Scientist: What surface does this binder cover on its target, the endoribonuclease YbeY from Coriobacteriales?

Colleague: A stretch of strands, a neighbouring helix and some loops, where acidic side chains surround exposed aromatic and hydrophobic ones. Every structure and outcome here is computed, not measured.

Scientist: The target sequence is: MTVSVDIFCEDGVVAPLAQDEIENLALTVLQDRQVTRDCCISLSFVSDKSIAELNERWRMISAPTDVLSFEMEHPDDPDLLDNEHCELGDIVIAPAYVQAQAQTFGTSFNDEVRLMLVHGVLHLMGYDHMEEDEAHVMQGIEDRLLQQIPTDKTLTTVVLTRHREEGMEGSTHA

The starting design, a helical minibinder, is: RSYKRRILKRLRRAGGNPELVVSAFLLLQRYIREVKDSDDEEEREEIRSLAEEVEEMFERISQ

The predicted pose of the binder on its target:
């Protein structure tokens, strides 16, 4: 199976990873989830302002975020013809927001983007983290997949921003 | 190129699903940018028609 990622960057926003690395990350996720159909993904790198506007309009949350995803098709949809590509949907990433998070927590910017891509592809496949048990399953898959891909920092002692925020979030629960 | 087909596919499947309308909207923004300096009148009319369809779906979601 193959995956193509159709990358778009807003004016003034630079894609943080090369096209082939992005496609290899998506391929790794889809192969781990045993997808055999050829797939395509629309990926947008946007400003903090643009992702905040999307987040507010469609999720009713008035804040920037690191990643949004919008599902379209699933590889097993019965309406897909045998030779038809699966259009998984859209992933939207705000690199400036991710960079600020990585600086705050001392993690690698590119590794945080790698996590966002793995996370986004899993969302397009229908994985969700709205419930605690689903979040644990999804995070377990993410952690295992991140061990399979080249990363800038060793993940044995340094957790990426999402895992670190969960620990801090637990301490701030009232 | 293939933007019209991809956008219409999302709009036809949308029903009440806001994610498909947002996906169509995102593709339309890419199409607009690709054609902004084009002299092709058919592409300009196509974008106008697609924008009207996206706007109608957007209004349904906003109810």
């Amino acid at each position: 199976m193959t995956v193509s990622v159709d990358i778009f960057c807003e004016d003034g926003v630079v894609a943080p990873l090369a096209q082939d690395e992005i496609e290899n990350l998506a391929l790794t996720v889809l192969q781990d989830r045993q997808v055999t159909r050829d797939c395509c993904i629309s990926l947008s790198f946007v400003s903090d302002k643009s992702i905040a506007e999307l987040n507010e309009r469609w999720r009713m949350i008035s804040a920037p975020t690191d990643v949004l995803s919008f599902e379209m098709e699933h590889p097993d949809d019965p309406d897909l013809l045998d030779n038809e590509h699966c259009e998984l949907g859209d992933i939207v990433i705000a690199p400036a927001y991710v960079q600020a998070q990585a600086q705050t927590f001392g993690t690698s910017f590119n590794d945080e983007v790698r996590l966002m891509l793995v996370h986004g592809v899993l969302h397009l496949m229908g994985y969700d983290h709205m419930e605690e048990d689903e979040a644990h399953v999804m995070q377990g898959i993410e952690d295992r997949l991140l061990q399979q891909i080249p990363t800038d920092k060793t993940l044995t002692t340094v957790v990426l921003t999402r895992h670190r925020e969960e620990g801090m979030e637990g301490s701030t629960h009232a | 190129r293939s933007y019209k087909r991809r956008i219409l596919k999302r709009l036809r499947r949308a029903g009440g699903n806001p994610e498909l309308v947002v996906s169509a909207f995102l593709l339309l923004q890419r199409y607009i940018r690709e054609v902004k300096d084009s002299d092709d009148e058919e592409e300009r009319e196509e974008i106008r028609s697609l924008a009207e369809e996206v706007e109608e779906m957007f209004e349904r979601i906003s109810q």

In the first trial, how does Arg30Asn stack up against this starting reference?

Colleague: Behind it in predicted binding. Arg30, on the binder's second helix, forms a salt bridge with target Asp6 and hydrogen bonds to Ser44 and the backbone of Asp6 and Leu43. Asparagine, shorter and neutral, keeps only a contact with target Phe8. Reach and charge probably both matter.

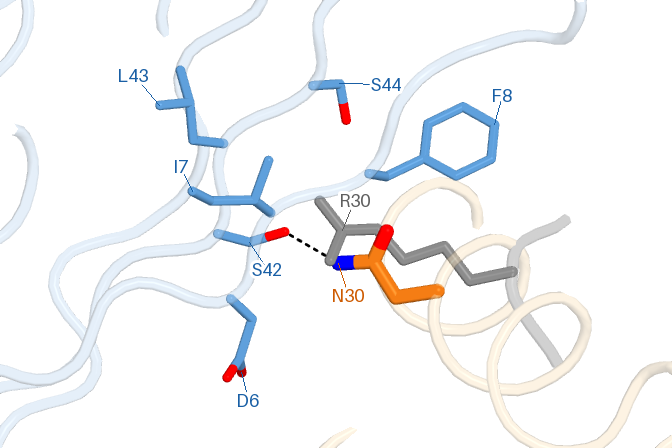
Arg30Asn near target Asp6, Phe8 and Ser44, with the old side chain gray, the new one orange and target residues blue. Here and below, any dashes link polar atoms that lie close in one sampled model; the description keeps to bonds found in a majority of the models.

Scientist: True or false: Lys9Gln + Arg10Phe + Leu26Trp would cost the binder some binding.

Colleague: True, the predicted loss is large, with no reliable docking. On the first helix, Lys9 paired with target Glu73 and Glu87, and Arg10 with Glu87. On the second, Leu26 sat against target Leu54, Phe70 and Asp90. Lost charge, added bulk or both could be responsible.

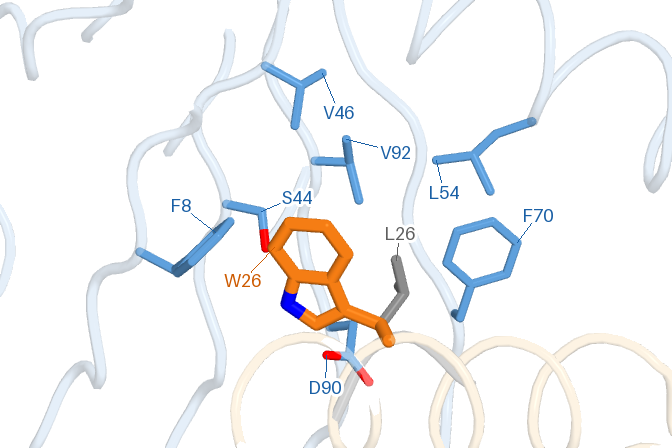
Leu26Trp, laid onto the earlier design's pose, near target Leu54, Phe70 and Asp90.

Scientist: Could you help me understand how Phe58Tyr affects recognition of the target?

Colleague: Predicted recognition is essentially the same, so the reference stands. Either ring, on the binder's third helix, rests against target Arg57 and Trp58, and the added hydroxyl finds no evident partner.

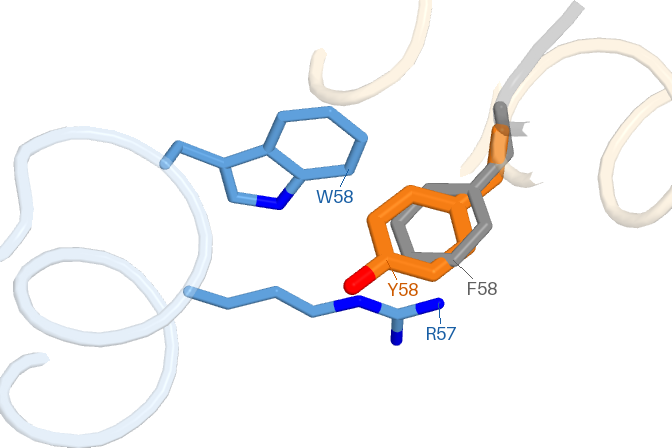
Phe58Tyr beside target Arg57 and Trp58.

Scientist: Where does Tyr3Glu + Arg10Tyr stand against the reference?

Colleague: Far behind in the predictions, without a dependable pose. Tyr3 only grazed target Asp6, whereas Arg10 lay against target Met72 and paired with Glu87. Removing a positive charge and adding a negative one plausibly suits this acidic surface poorly.

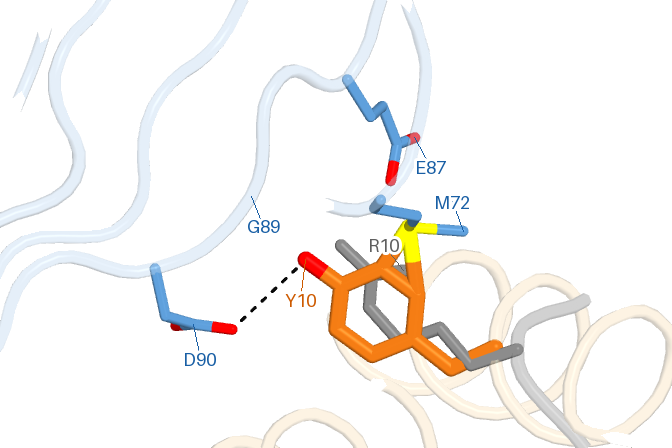
Arg10Tyr near target Met72 and Glu87.

Scientist: True or false: Lys9Leu + Ser23Tyr + Leu27His would weaken binding.

Colleague: True, and sharply, in the model; no convincing complex forms. Leucine cannot make Lys9's salt bridges, and tyrosine may be too large where Ser23 hydrogen-bonded to target Asp90. Leu27 merely brushed target Ser42. The three effects cannot be separated.

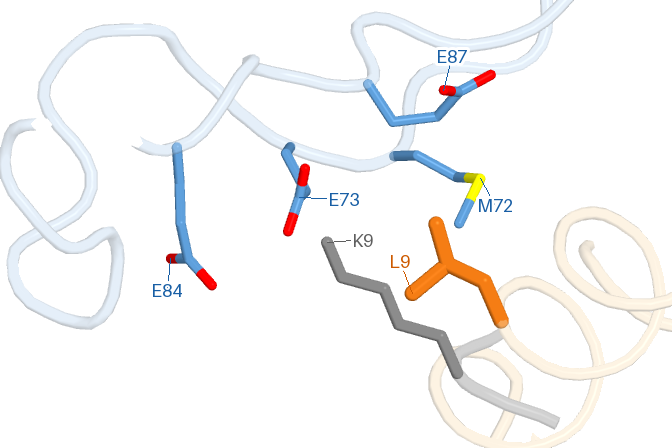
Lys9Leu near target Met72, Glu73 and Glu87.

Scientist: What does Arg13Val + Leu20Asn do to recognition?

Colleague: It is predicted to suffer. Arg13 formed a salt bridge with target Glu73, while valine has no lasting contact. Asn20 still meets target Met72, though a polar amide is probably a poorer partner for methionine than leucine is.

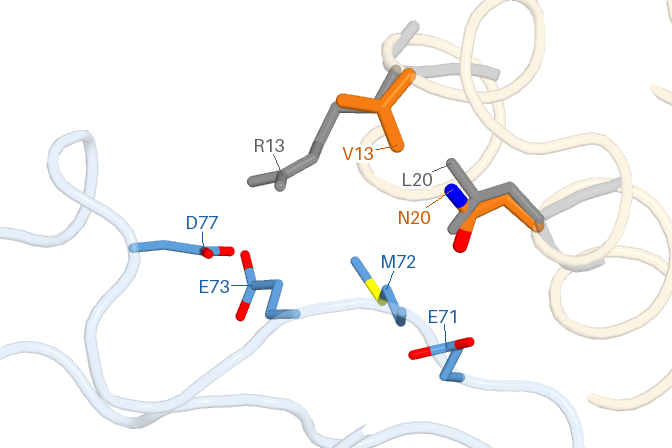
Arg13Val + Leu20Asn near target Met72 and Glu73.

Scientist: How does Arg33Trp compare with the reference?

Colleague: Roughly level in computed binding, so it is not kept. Arg33 lay against target Phe8 and paired with Asp11. Tryptophan touches both without the salt bridge, so its broad ring may make up for the charge.

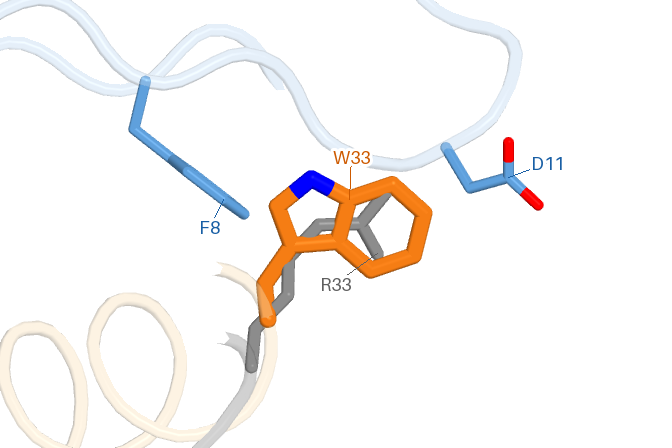
Arg33Trp beside target Phe8 and Asp11.

Scientist: True or false: Arg10Met + Arg13Gly + Pro18Ala would cost some binding.

Colleague: True, the expected drop is large, and the binder's placement becomes uncertain. The arginines that paired with target Glu87 and Glu73 are gone, and glycine may loosen the helix. Pro18 had only skimmed target Trp58.

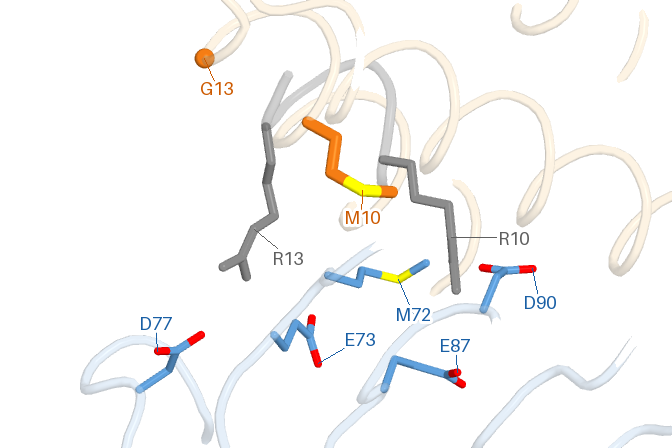
Arg10Met + Arg13Gly near target Met72, Glu73 and Glu87.

Scientist: I wonder how Val22Ala affects recognition.

Colleague: Predicted recognition improves, and this becomes the reference. Alanine retains valine's contacts with target Trp58 and Phe70. Nearby, binder Glu19 gains a salt bridge with target Arg59, binder Val21 meets Trp58, and binder Phe25 meets Arg57. The smaller side chain probably lets the second helix settle closer.

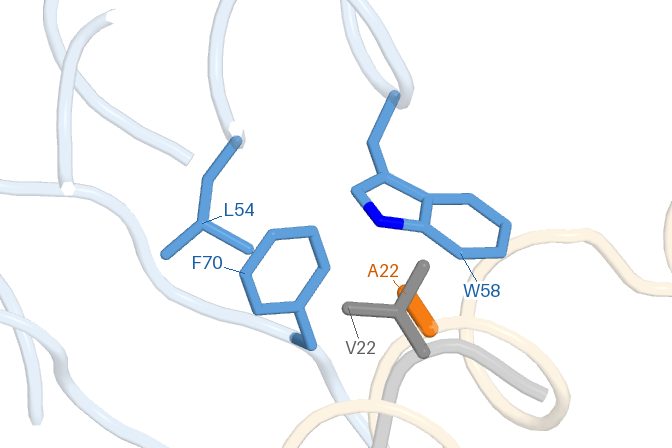
Val22Ala beside target Trp58 and Phe70.

Scientist: How does Arg6Lys + Lys36Arg stack up against that new reference?

Colleague: About level in the predictions, and neither is kept. Lys6 loses arginine's salt bridge with target Asp6 and hydrogen bond to Ser42, but binder Arg30 picks up a bond to Ser42, perhaps compensating. At binder loop position 36, either residue pairs with target Asp11.

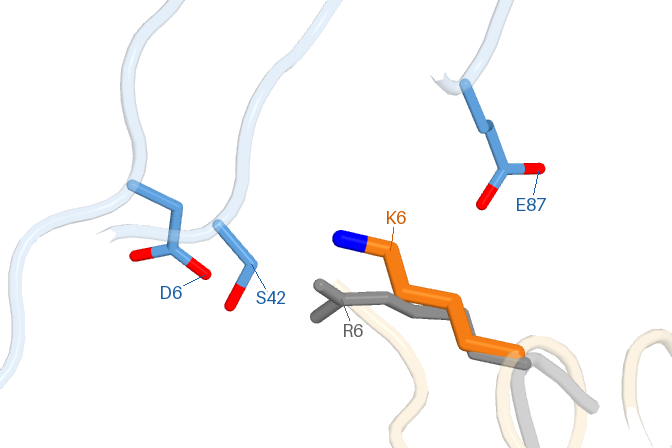
Arg6Lys near target Asp6, Ser42 and Glu87.

Scientist: True or false: Arg33His + Phe58Tyr would weaken binding.

Colleague: False; predicted binding gains, and both join the reference. Here Arg33 only rested on target Phe8, whereas histidine also hydrogen-bonds to Asp11. Tyr58 keeps the contacts with target Arg57 and Trp58. Phe58Tyr alone was neutral earlier, which points toward histidine, but that was before Val22Ala.

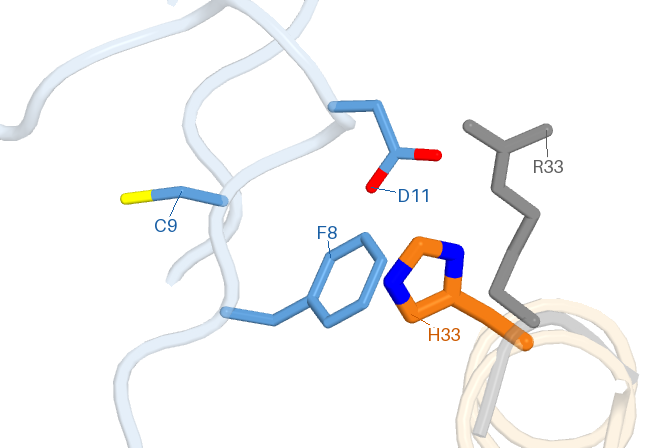
Arg33His beside target Phe8 and Asp11.

Scientist: What is the effect of Lys9His + Glu55Asp + Ile61Val on recognition?

Colleague: It suffers in the model. His9 stays against target Met72 but trades salt bridges with Glu73 and Glu87 for a hydrogen bond to Glu73, the likeliest cost. On the third helix, Asp55 grazes target Arg57 as glutamate did, and Val61 loses a faint contact with Trp58.

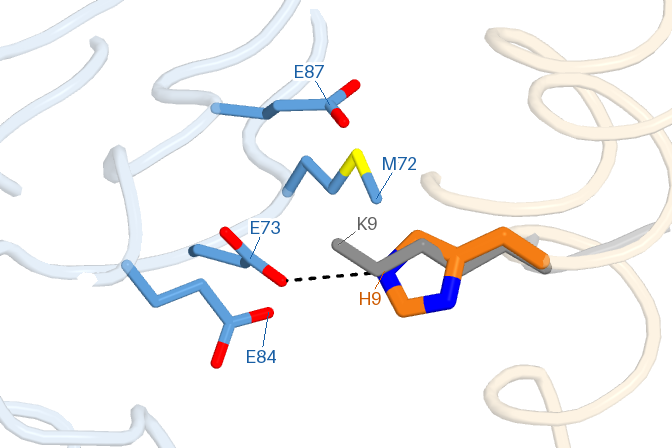
Lys9His near target Met72, Glu73 and Glu87.

Scientist: Where does Leu20Arg + Ser23Met stand against the reference?

Colleague: Far behind in predicted binding. Arg20 hardly reaches target Met72, which leucine covered. Met23 touches more of the target than serine did but loses the hydrogen bond to Asp90, and binder Glu19 loses its bond to the backbone of target Glu71. The larger side chains may push the helix out of place.

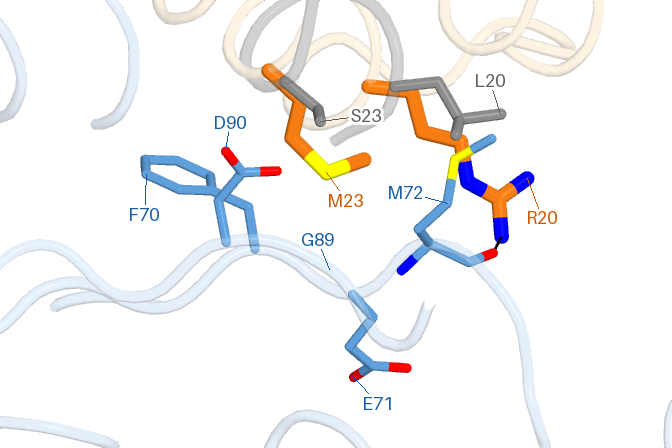
Leu20Arg + Ser23Met near target Phe70, Glu71, Met72 and Asp90.

Scientist: True or false: Pro18Ala + Glu19Met + Leu26Phe would cost some binding.

Colleague: True, a large loss is predicted. Met19 still lies on target Phe70 but gives up the Arg59 salt bridge and the Glu71 backbone bond. Phe26 keeps target Leu54 and Val92 but leaves Phe70 and Asp90 for Ser44, suggesting a poorer fit. Position 18 remains marginal.

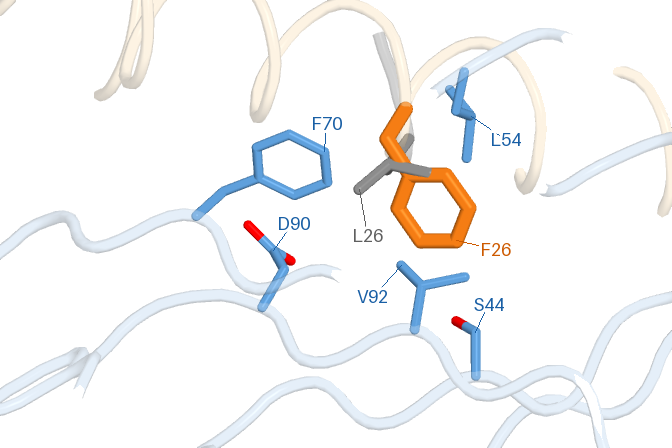
Leu26Phe near target Ser44, Leu54, Phe70 and Val92.

Scientist: Help me understand what Arg13His + Leu26Asn + Glu55Lys does to recognition.

Colleague: Computed recognition falls steeply. Asn26 hydrogen-bonds to target Asp90 but abandons the hydrophobic patch of Leu54, Phe70 and Val92. His13 loses target Glu73, and Lys55 loses a slight touch on Arg57. Binder Arg30 also sheds hydrogen bonds to the target's strands, so the disturbance seems to spread.

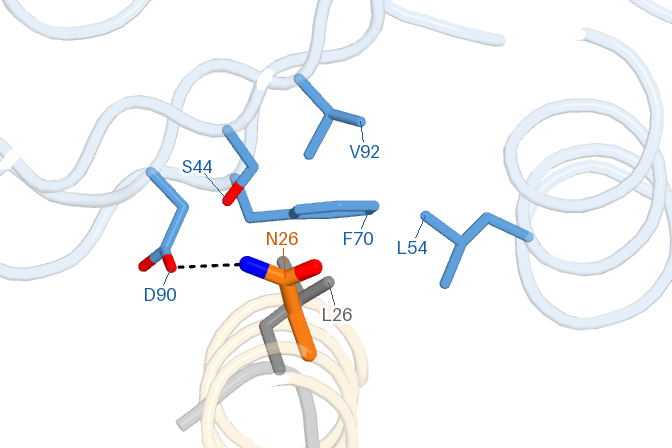
Leu26Asn near target Leu54, Phe70, Asp90 and Val92.

Scientist: How does Ser2Gly + Arg13Lys + Tyr31Leu stack up?

Colleague: Ahead in predicted binding, so all three enter the reference. Lys13 keeps the salt bridge with target Glu73 and adds one with Asp79, while binder Arg6 gains one with target Glu87. Positions 2 and 31 make no persistent target contact either way. Lysine is the visible explanation, but the others could act indirectly.

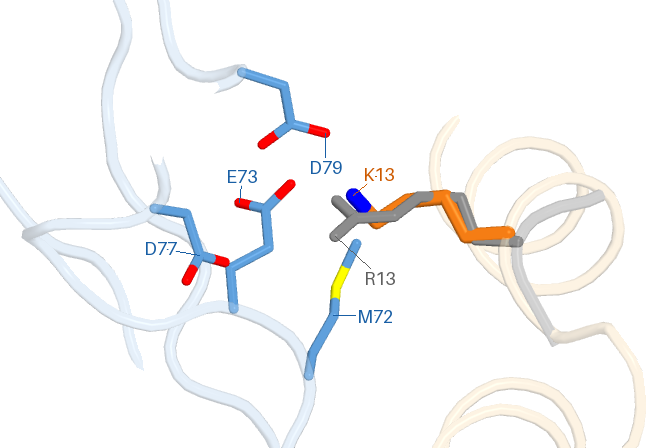
Arg13Lys near target Glu73 and Asp79.

Scientist: True or false: Ile61Leu would weaken binding.

Colleague: False; predicted binding is retained, and the reference stays. Both side chains only skim target Trp58, so their shapes seem to matter little.

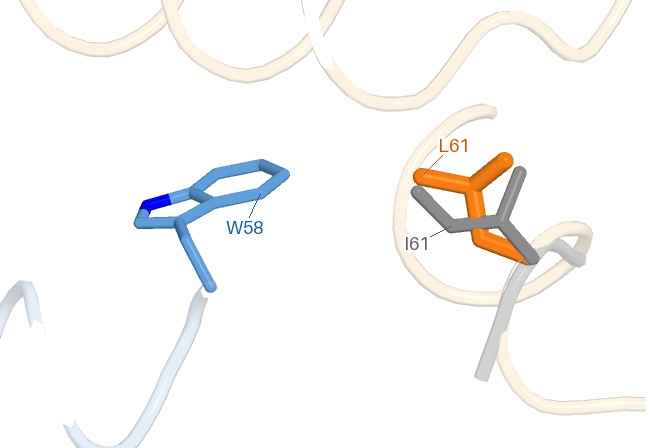
Ile61Leu near target Trp58.

Scientist: Which design comes out best overall?

Colleague: The one carrying Ser2Gly + Arg13Lys + Val22Ala + Tyr31Leu + Arg33His + Phe58Tyr. It is predicted to bind far better than the start, with a confidently modelled interface.

Its sequence is: RGYKRRILKRLRKAGGNPELVASAFLLLQRLIHEVKDSDDEEEREEIRSLAEEVEEMYERISQ

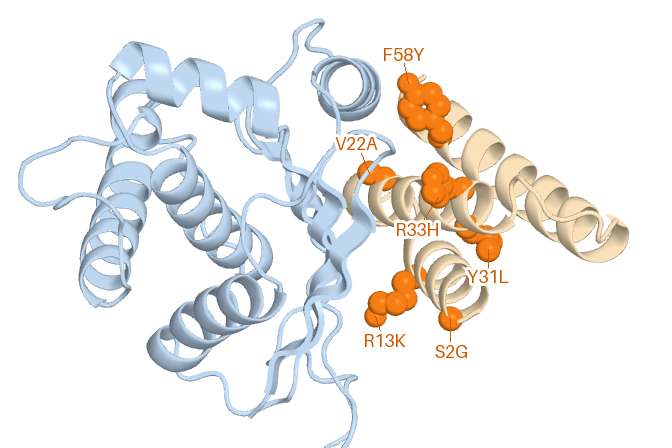
The final complex, with the target pale blue, the binder pale orange and side chains that differ from the start as orange spheres.

Scientist: So what does this target want from a binder?

Colleague: The predictions favor long, positive side chains at binder positions 9, 10 and 13, facing target Glu73, Asp79, Glu84 and Glu87, with Arg6 nearby and Arg30 reaching Asp6 and the strands.

Along the second helix, they favor small residues at 22 and 23, leucine at 20 against target Met72, and leucine at 26 against Leu54, Phe70 and Val92. Binder Glu19 suits target Arg59, His33 suits Phe8 and Asp11, and an aromatic ring at 58 suits Arg57 and Trp58.

They disfavor shortening and neutralising Arg30, stripping positive charge from the first helix, enlarging position 23, or making position 26 bulky or polar. Apart from Arg30, those warnings come from combined substitutions, so they are less certain for any single position.